# A nanobody on the helix and loop of an acyl carrier protein

The surface covered by this nanobody comprised a helix, where methionines and other nonpolar side chains lay among acidic ones, and a neighboring stretch of loop and helix with exposed backbone and more carboxylates. It belonged to the target, an acyl carrier protein from a Lentisphaerota bacterium. All structures and outcomes described here came from computation, and none was measured in an experiment.

Target sequence: MTLEDKVKQIVVESLHSEESQVKLESSFVNDLGADSLDLAELMMNIEDAFKDHIDDNIPESDAEKFETVGSVVEFLRSKGVPEEVN

Starting nanobody: QVQLVESGGGVVQTGDSLMLSCTVSGHTSSIKAMGWFRQTPRKQREFVAAIFTIGGRTIYGNSVKGRFTVSRDNAKNMVYLRMNSLKPEDTAVYFCAVSERILYWMSKEEDYDYWGQGTQVTVSS

A model of the two together, with the target as the first chain:
Amino acid sequence: MTLEDKVKQIVVESLHSEESQVKLESSFVNDLGADSLDLAELMMNIEDAFKDHIDDNIPESDAEKFETVGSVVEFLRSKGVPEEVN
Amino acid sequence: QVQLVESGGGVVQTGDSLMLSCTVSGHTSSIKAMGWFRQTPRKQREFVAAIFTIGGRTIYGNSVKGRFTVSRDNAKNMVYLRMNSLKPEDTAVYFCAVSERILYWMSKEEDYDYWGQGTQVTVSS
Repeated sequence: MTLEDKVKQIVVESLHSEESQVKLESSFVNDLGADSLDLAELMMNIEDAFKDHIDDNIPESDAEKFETVGSVVEFLRSKGVPEEVN
Repeated sequence: QVQLVESGGGVVQTGDSLMLSCTVSGHTSSIKAMGWFRQTPRKQREFVAAIFTIGGRTIYGNSVKGRFTVSRDNAKNMVYLRMNSLKPEDTAVYFCAVSERILYWMSKEEDYDYWGQGTQVTVSS
């Protein structure tokens, strides 16, 4: 599966969103209705799923910038996550 | 309410190890995170480490990562800070804190709901 597909899957599972609502441009807060607990769970699930590329934790400055699904994908690319994942 | 009592502080030498303990008592069922802060004479309270009740996830301040370890004992409602390779710069009053909230980073004082009185750690040259 692609990196984008994997991130979307994690978003659907973490936020209990409908798959059809989860697009790269989707805002976690404004479009998907995430609260602070939802965002914490999402970021913890991203950290766990990509622990081979994330040294311990997502840096605080990067975590603060996660507004959209696409922002998470871009962060993971910057950590060297390949476009094919499994 | 929730009461926190730190112990284990003292005077040690550069390079020594020390373990701090925090006993958490009272209404503890809603606690989601337990953390350690330290305050130097310059009045800056610095985040040290935290542990989450869910999954045992840990986070560390940059100045202590790799030297300090936070852990907990659920049966005893205790949280610990093991401090290795101590430096004079680690001299501070260390505070235990707990929160009923979860955020991905719990590095700010306002993220925590209950605080202990603090224990002094002094690291001599």

Residues are numbered sequentially along each chain, with no antibody numbering scheme. At the start, the binder's CDR2 loop placed Phe52 and Arg57 against target Met44, while its CDR3 loop spanned helix and loop with Tyr104 and Trp105. Charged binder residues paired with target Glu47, Asp56 and Glu64. Every swap was made in the binder, and each variant was built on and compared with the baseline, the best design up to that point.

## The CDR3 aromatics and their neighbors

Ile102→Leu + Trp105→Tyr greatly reduced predicted binding. Ile102 had only grazed the target helix, whereas Trp105 had rested on target Pro59 and Glu60 and hydrogen-bonded to the backbone of Ile58. The variant could not be placed reliably on the target. Loss of the broad indole ring was a plausible cause, but the two swaps were not separated.

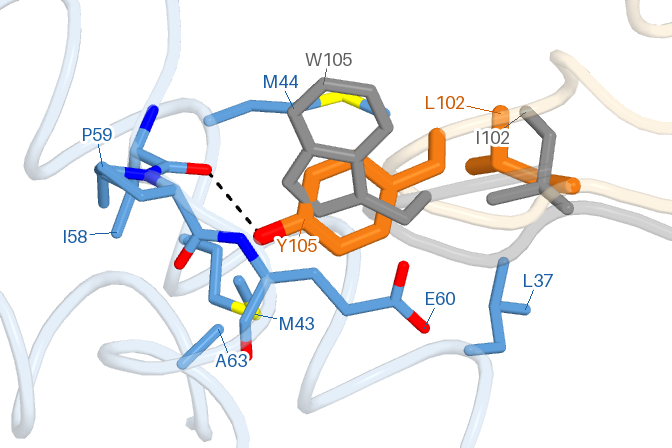
Trp105→Tyr and Ile102→Leu near target Leu37, Met44, Ile58 and Glu60, with old side chains gray, new ones orange and target residues blue. The close-ups each come from a single predicted structure, whose polar contacts are dashed; the description keeps to bonds found in a majority of the models.

Ile59→Glu + Tyr104→Asp was computed to be strongly unfavorable, and no dependable complex emerged. Tyr104 had packed against target Met43, Met44, Glu47, Ile58 and Ala63, with hydrogen bonds to Glu47 and the Ile58 backbone. Aspartate could hardly fill that space. Both swaps also brought negative charge toward an acidic target, although Ile59 had only brushed target Asn57.

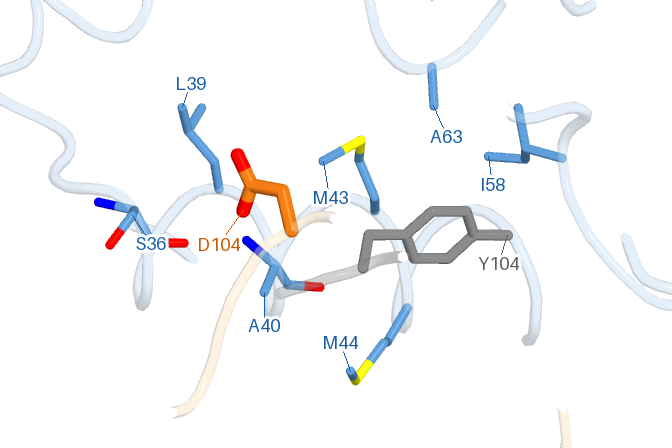
Tyr104→Asp, laid onto the earlier pose, near target Met43, Met44 and Ile58.

With Phe52→Tyr + Tyr104→Leu, predicted binding fell steeply and the pose became uncertain. Leucine kept position 104 nonpolar but had no ring or hydroxyl, while Tyr52 added a polar group to a ring that had lain on target Met44. Either change could have disturbed the fit.

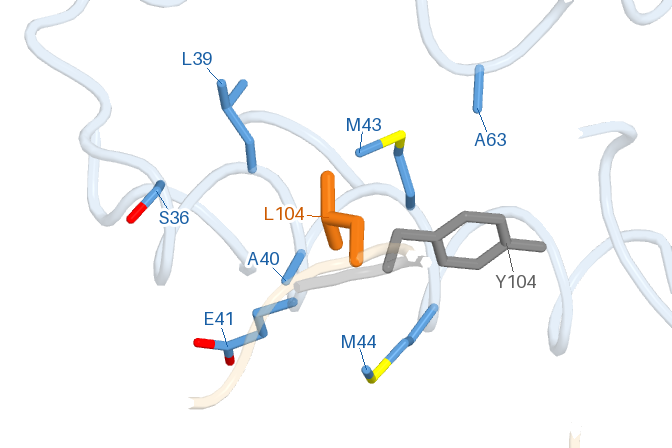
Tyr104→Leu, superposed on the earlier pose, near target Ala40, Met43 and Met44.

## Around the target helix

Ile54→Arg + Leu103→Tyr improved predicted binding and became the baseline. Ile54, in CDR2, had made no lasting contact, but the long, positively charged arginine formed a salt bridge with target Glu41. Tyr103 settled against target Ser36, where leucine had only skimmed Ser36, Ala40 and Met44. Both new contacts suited the surface, and their separate contributions were unknown.

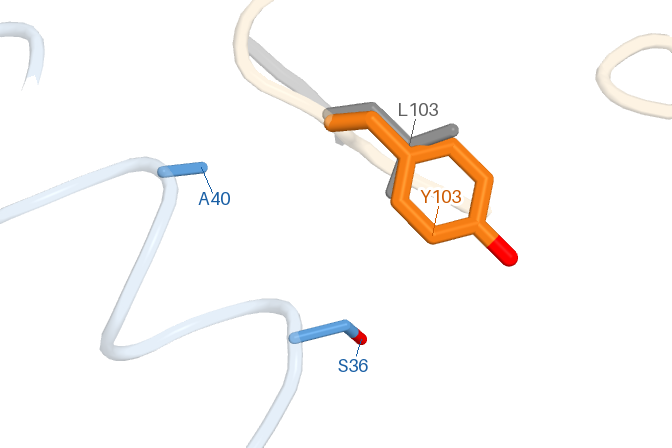
Leu103→Tyr beside target Ser36 and Ala40.

Arg54→Thr + Tyr104→Arg sharply reduced predicted binding, leaving no credible pose. Threonine lacked the charge that had paired with target Glu41. Arginine at 104 matched the target's overall acidity, but probably made a poor substitute for a ring among methionines.

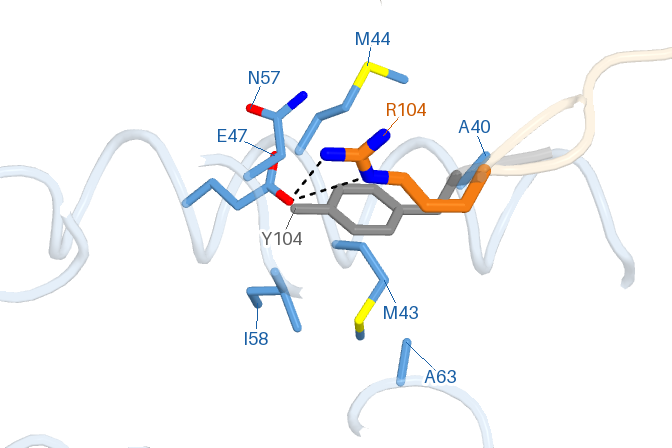
Tyr104→Arg near target Met43, Met44, Glu47 and Ile58.

Tyr103→Trp + Tyr104→Arg was also computed to be highly unfavorable. Arg54 was retained this time, yet the complex remained ill-defined. The larger ring at 103, beside target Ser36, could not be judged apart from the loss of the many contacts of Tyr104.

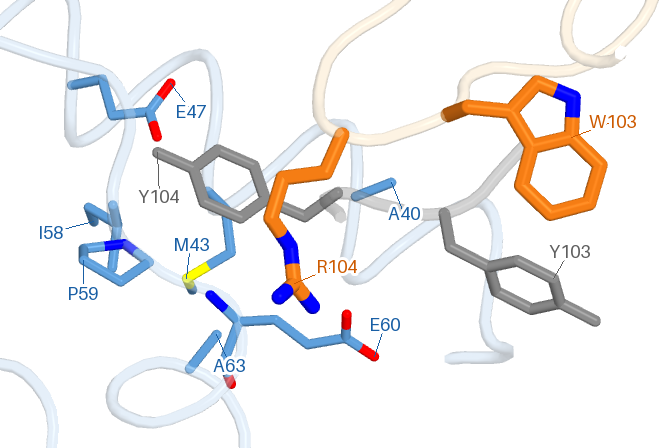
Tyr104→Arg and Tyr103→Trp near target Ala40, Met43, Glu47 and Ile58.

For Arg57→Thr + Tyr104→Arg, predicted binding was again much reduced, with no trustworthy pose. Binder Arg57 had packed on target Met44 and formed a salt bridge with Glu47, so this variant removed both side chains that had bonded to that glutamate. Suspicion fell on Arg104, common to these three variants, though it never appeared alone.

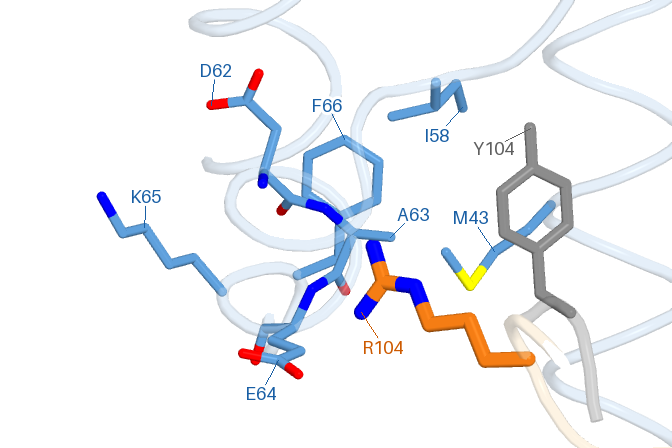
Tyr104→Arg, overlaid on the earlier pose, near target Met43, Ile58 and Ala63.

Tyr104→Ser, by itself, produced a large drop in predicted binding and left the binder without a settled position. Serine retained a hydroxyl, but presumably could neither reach target Glu47 and the Ile58 backbone nor fill the space beside Met43 and Met44. Losing this one tyrosine was therefore enough to undo the modelled interface.

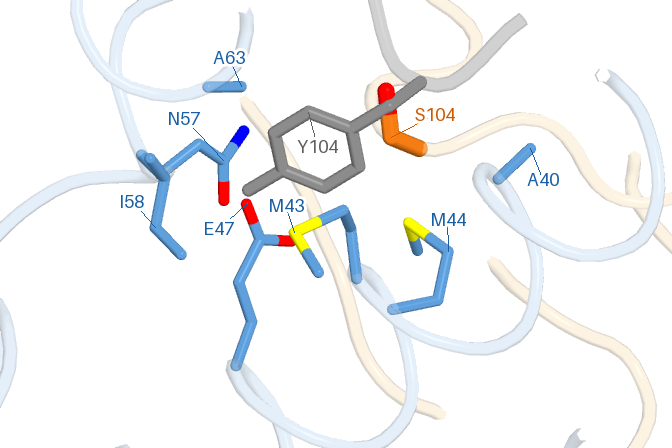
Tyr104→Ser near target Met43, Met44, Glu47 and Ile58.

## The flanks of CDR3

Ile102→Met was computed to be favorable and was carried forward. In the baseline, isoleucine had packed only on target Met44, while methionine covered Leu37, Ala40, Glu41 and Met44. These residues lay on successive turns of one helical face, and a longer, unbranched, flexible side chain probably followed that face more closely.

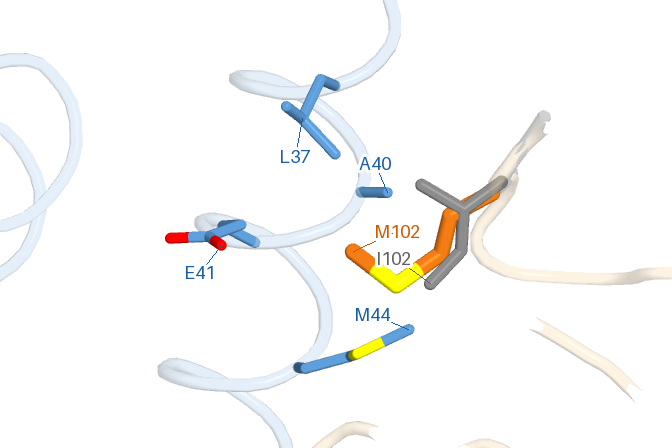
Ile102→Met against target Leu37, Ala40, Glu41 and Met44.

Met102→Leu + Tyr103→Leu reduced predicted binding, so the baseline stood. Leu102 kept target Leu37, Ala40 and Met44 but no longer reached Glu41. Leu103 gave up the packing on target Ser36 for glancing contact with Ala40 and Met44. Coverage of the helix thinned at both positions, and neither could be singled out.

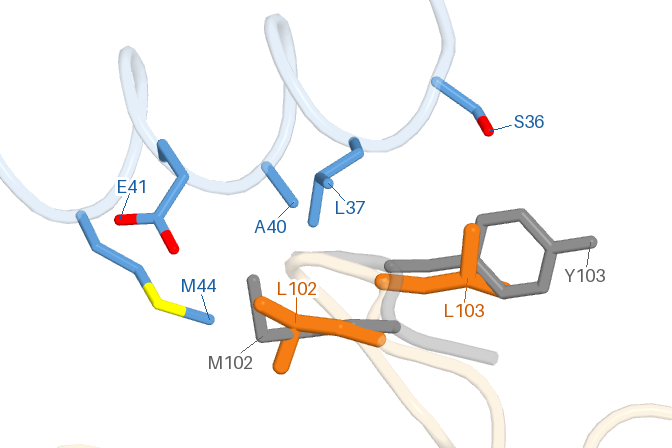
Met102→Leu and Tyr103→Leu along target Ser36, Leu37, Ala40, Glu41 and Met44.

Predicted binding improved with Met106→Gln + Ser107→Asn, and both swaps joined the baseline. Position 106 had no persistent target contact before or after, and Asn107 hydrogen-bonded to target Glu60 just as serine had. The contacts did not explain the gain.

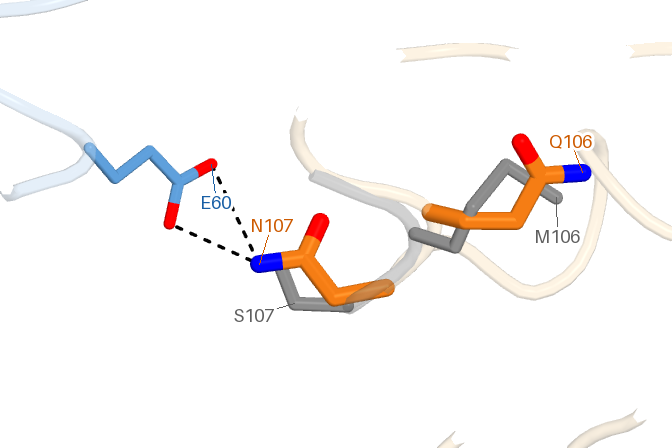
Ser107→Asn and Met106→Gln near target Glu60.

Trp105→Tyr + Asn107→Ser was computed to be very unfavorable. Tyr105 preserved the hydrogen bond to the target Ile58 backbone and the packing on Glu60, and added a bond to the Glu60 backbone. Ser107, however, lost steady contact with the target. Elsewhere, Met102 left target Ala40, Tyr104 left Ala63, and binder Lys108 lost the salt bridge it had by then formed with Glu60. The pair seemed to loosen CDR3 as a whole, despite the extra hydrogen bond.

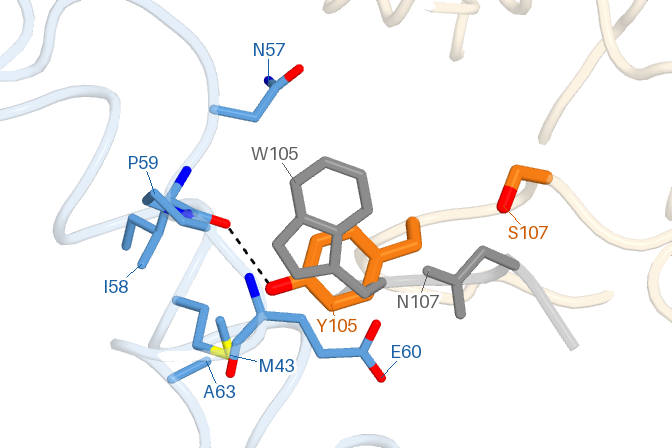
Trp105→Tyr and Asn107→Ser near target Ile58, Pro59 and Glu60.

## CDR2, CDR3 and the target loop

Phe52→Ile lowered predicted binding by a wide margin. The phenyl ring had lain against target Met44, a common pairing of aromatic ring and sulfur, whereas isoleucine made only faint contact. Binder Arg54 lost its salt bridges to target Glu41 and Asp48, and Tyr104 lost Ala63. New packing of Tyr104 on target Ala40 and of Trp105 on Pro59 did not compensate. The ring apparently helped position its neighbors as well as covering the methionine.

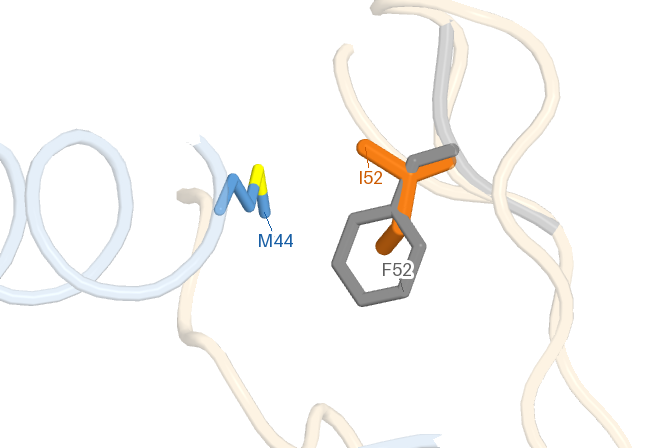
Phe52→Ile beside target Met44.

Under Ile59→Thr + Trp105→Arg, predicted binding was severely reduced and no firm pose was found. Arginine might have been expected to suit target Glu60, but it replaced an indole that had both packed on that residue and bonded to the Ile58 backbone. Threonine in place of Ile59, which lightly touched target Asn57, could also have contributed.

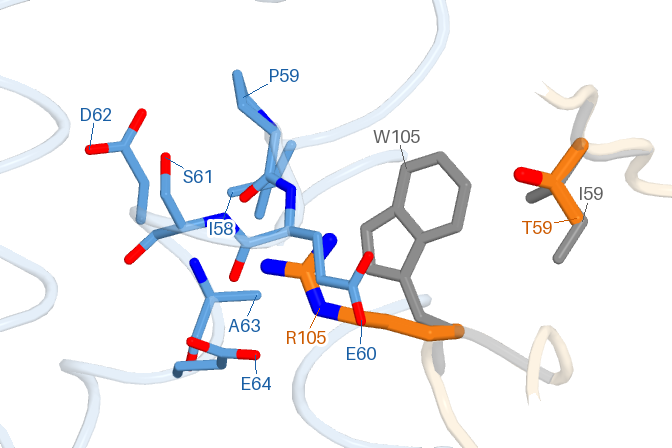
Trp105→Arg and Ile59→Thr, laid onto the earlier pose, near target Ile58, Pro59 and Glu60.

Tyr103→Ile left predicted binding essentially unchanged and was not adopted. Packing on target Ser36 gave way to slight contact with Ala40 and Met44. The Ser36 contact thus appeared dispensable, which suggested, without proving, that positions 54 and 102 had mattered more in the earlier pairs with Tyr103 and Leu103.

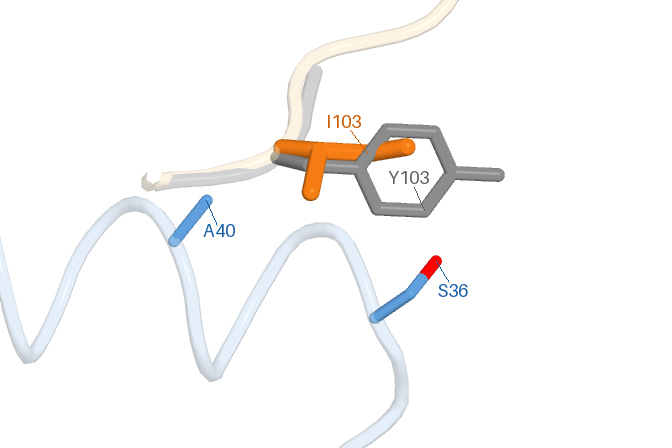
Tyr103→Ile beside target Ser36 and Ala40.

Ile59→His + Tyr103→Ile was computed to be strongly unfavorable, with no reliable complex. Since Ile103 alone had been neutral on the same baseline, the result implicated His59, by itself or in combination. The light touch of Ile59 on target Asn57 did not account for so large an effect. The isoleucine may have supported the binder's own loops.

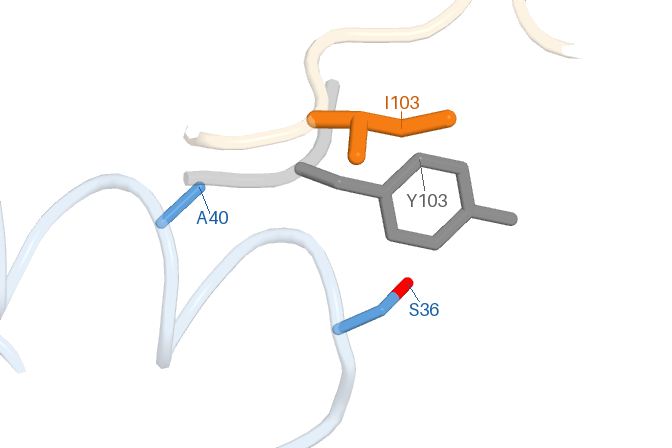
Tyr103→Ile, from the variant that also carried Ile59→His, near target Ser36 and Ala40.

Thr58→Gln + Trp105→Asn cut predicted binding drastically, and the pose was unresolved. Binder Thr58 had hydrogen-bonded to target Asn57 through its backbone, which glutamine could in principle also do. Asparagine could donate a hydrogen bond, but lacked the reach and surface that Trp105 had offered target Ile58 and Glu60. That made it the likelier cause, though it was not isolated.

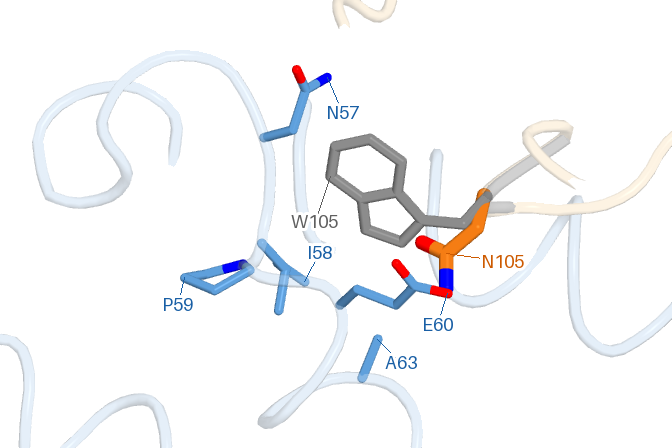
Trp105→Asn, superposed on the earlier pose, near target Asn57, Ile58, Pro59 and Glu60.

## The methionine patch

Phe52→Met + Tyr104→Lys was computed to be highly unfavorable and gave no convincing pose. Two rings that had packed on target Met44 were replaced by flexible chains. Lysine could in principle pair with target Glu47, but would probably have buried a charge among nonpolar residues.

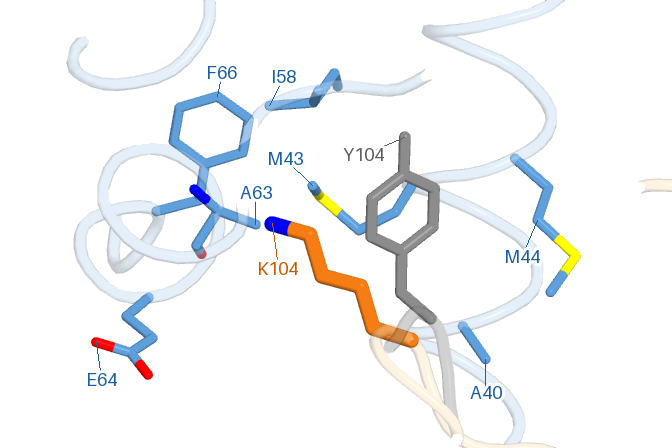
Tyr104→Lys, overlaid on the earlier pose, near target Met43, Met44, Ile58 and Ala63.

After Tyr104→Ile alone, predicted binding was far lower and the binder's placement was uncertain. Isoleucine offered nonpolar surface to target Met43, Met44 and Ile58, but it was shorter and could form neither side-chain hydrogen bond. Together with the serine variant, this suggested that the site needed both the ring's bulk and a polar tip.

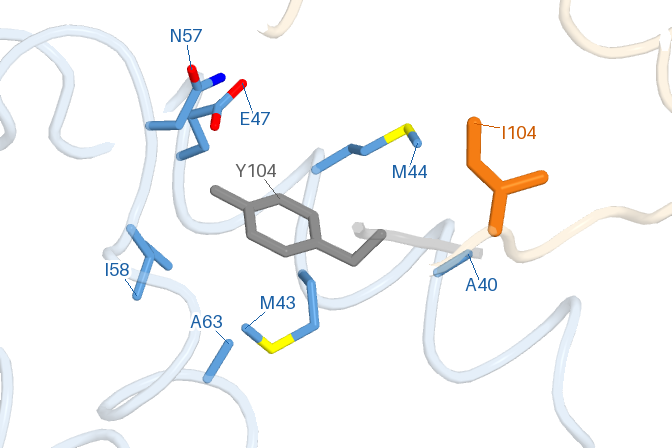
Tyr104→Ile near target Met43, Met44, Glu47 and Ile58.

## The interface as a whole

The best design carried Ile54→Arg + Ile102→Met + Leu103→Tyr + Met106→Gln + Ser107→Asn. Its predicted binding was much improved over the start, and its interface was modelled with confidence.

Final nanobody: QVQLVESGGGVVQTGDSLMLSCTVSGHTSSIKAMGWFRQTPRKQREFVAAIFTRGGRTIYGNSVKGRFTVSRDNAKNMVYLRMNSLKPEDTAVYFCAVSERMYYWQNKEEDYDYWGQGTQVTVSS

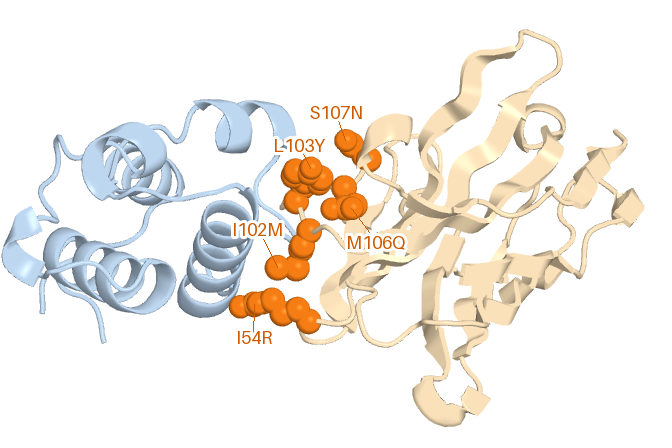
The final complex, with the target pale blue, the binder pale orange and side chains that differ from the start as orange spheres.

The predictions favored an aromatic center. Binder Tyr104 joined the target's helix to its loop through packing and hydrogen bonds, and every variant without it fared badly. Phe52 supplied a second ring against target Met44. Trp105 on the target loop also seemed worth keeping, although it was only ever swapped in pairs.

Around that center, the models favored a long, flexible, nonpolar Met102 along the target helix and positive charges facing the carboxylates. Binder Arg54 paired with target Glu41 and Asp48, Arg57 with Glu47, Lys65 with Asp56, and Lys108 with Glu60. Binder Gln106 and Asn107 were favored together, the latter donating a hydrogen bond to target Glu60, while position 103 accepted tyrosine or isoleucine.

The predictions argued against trading the central rings for small, aliphatic or charged side chains, and against polar replacements for binder Ile59, despite its slight contact. On this acidic target, they favored positive charge at the rim and close aromatic packing over the methionines.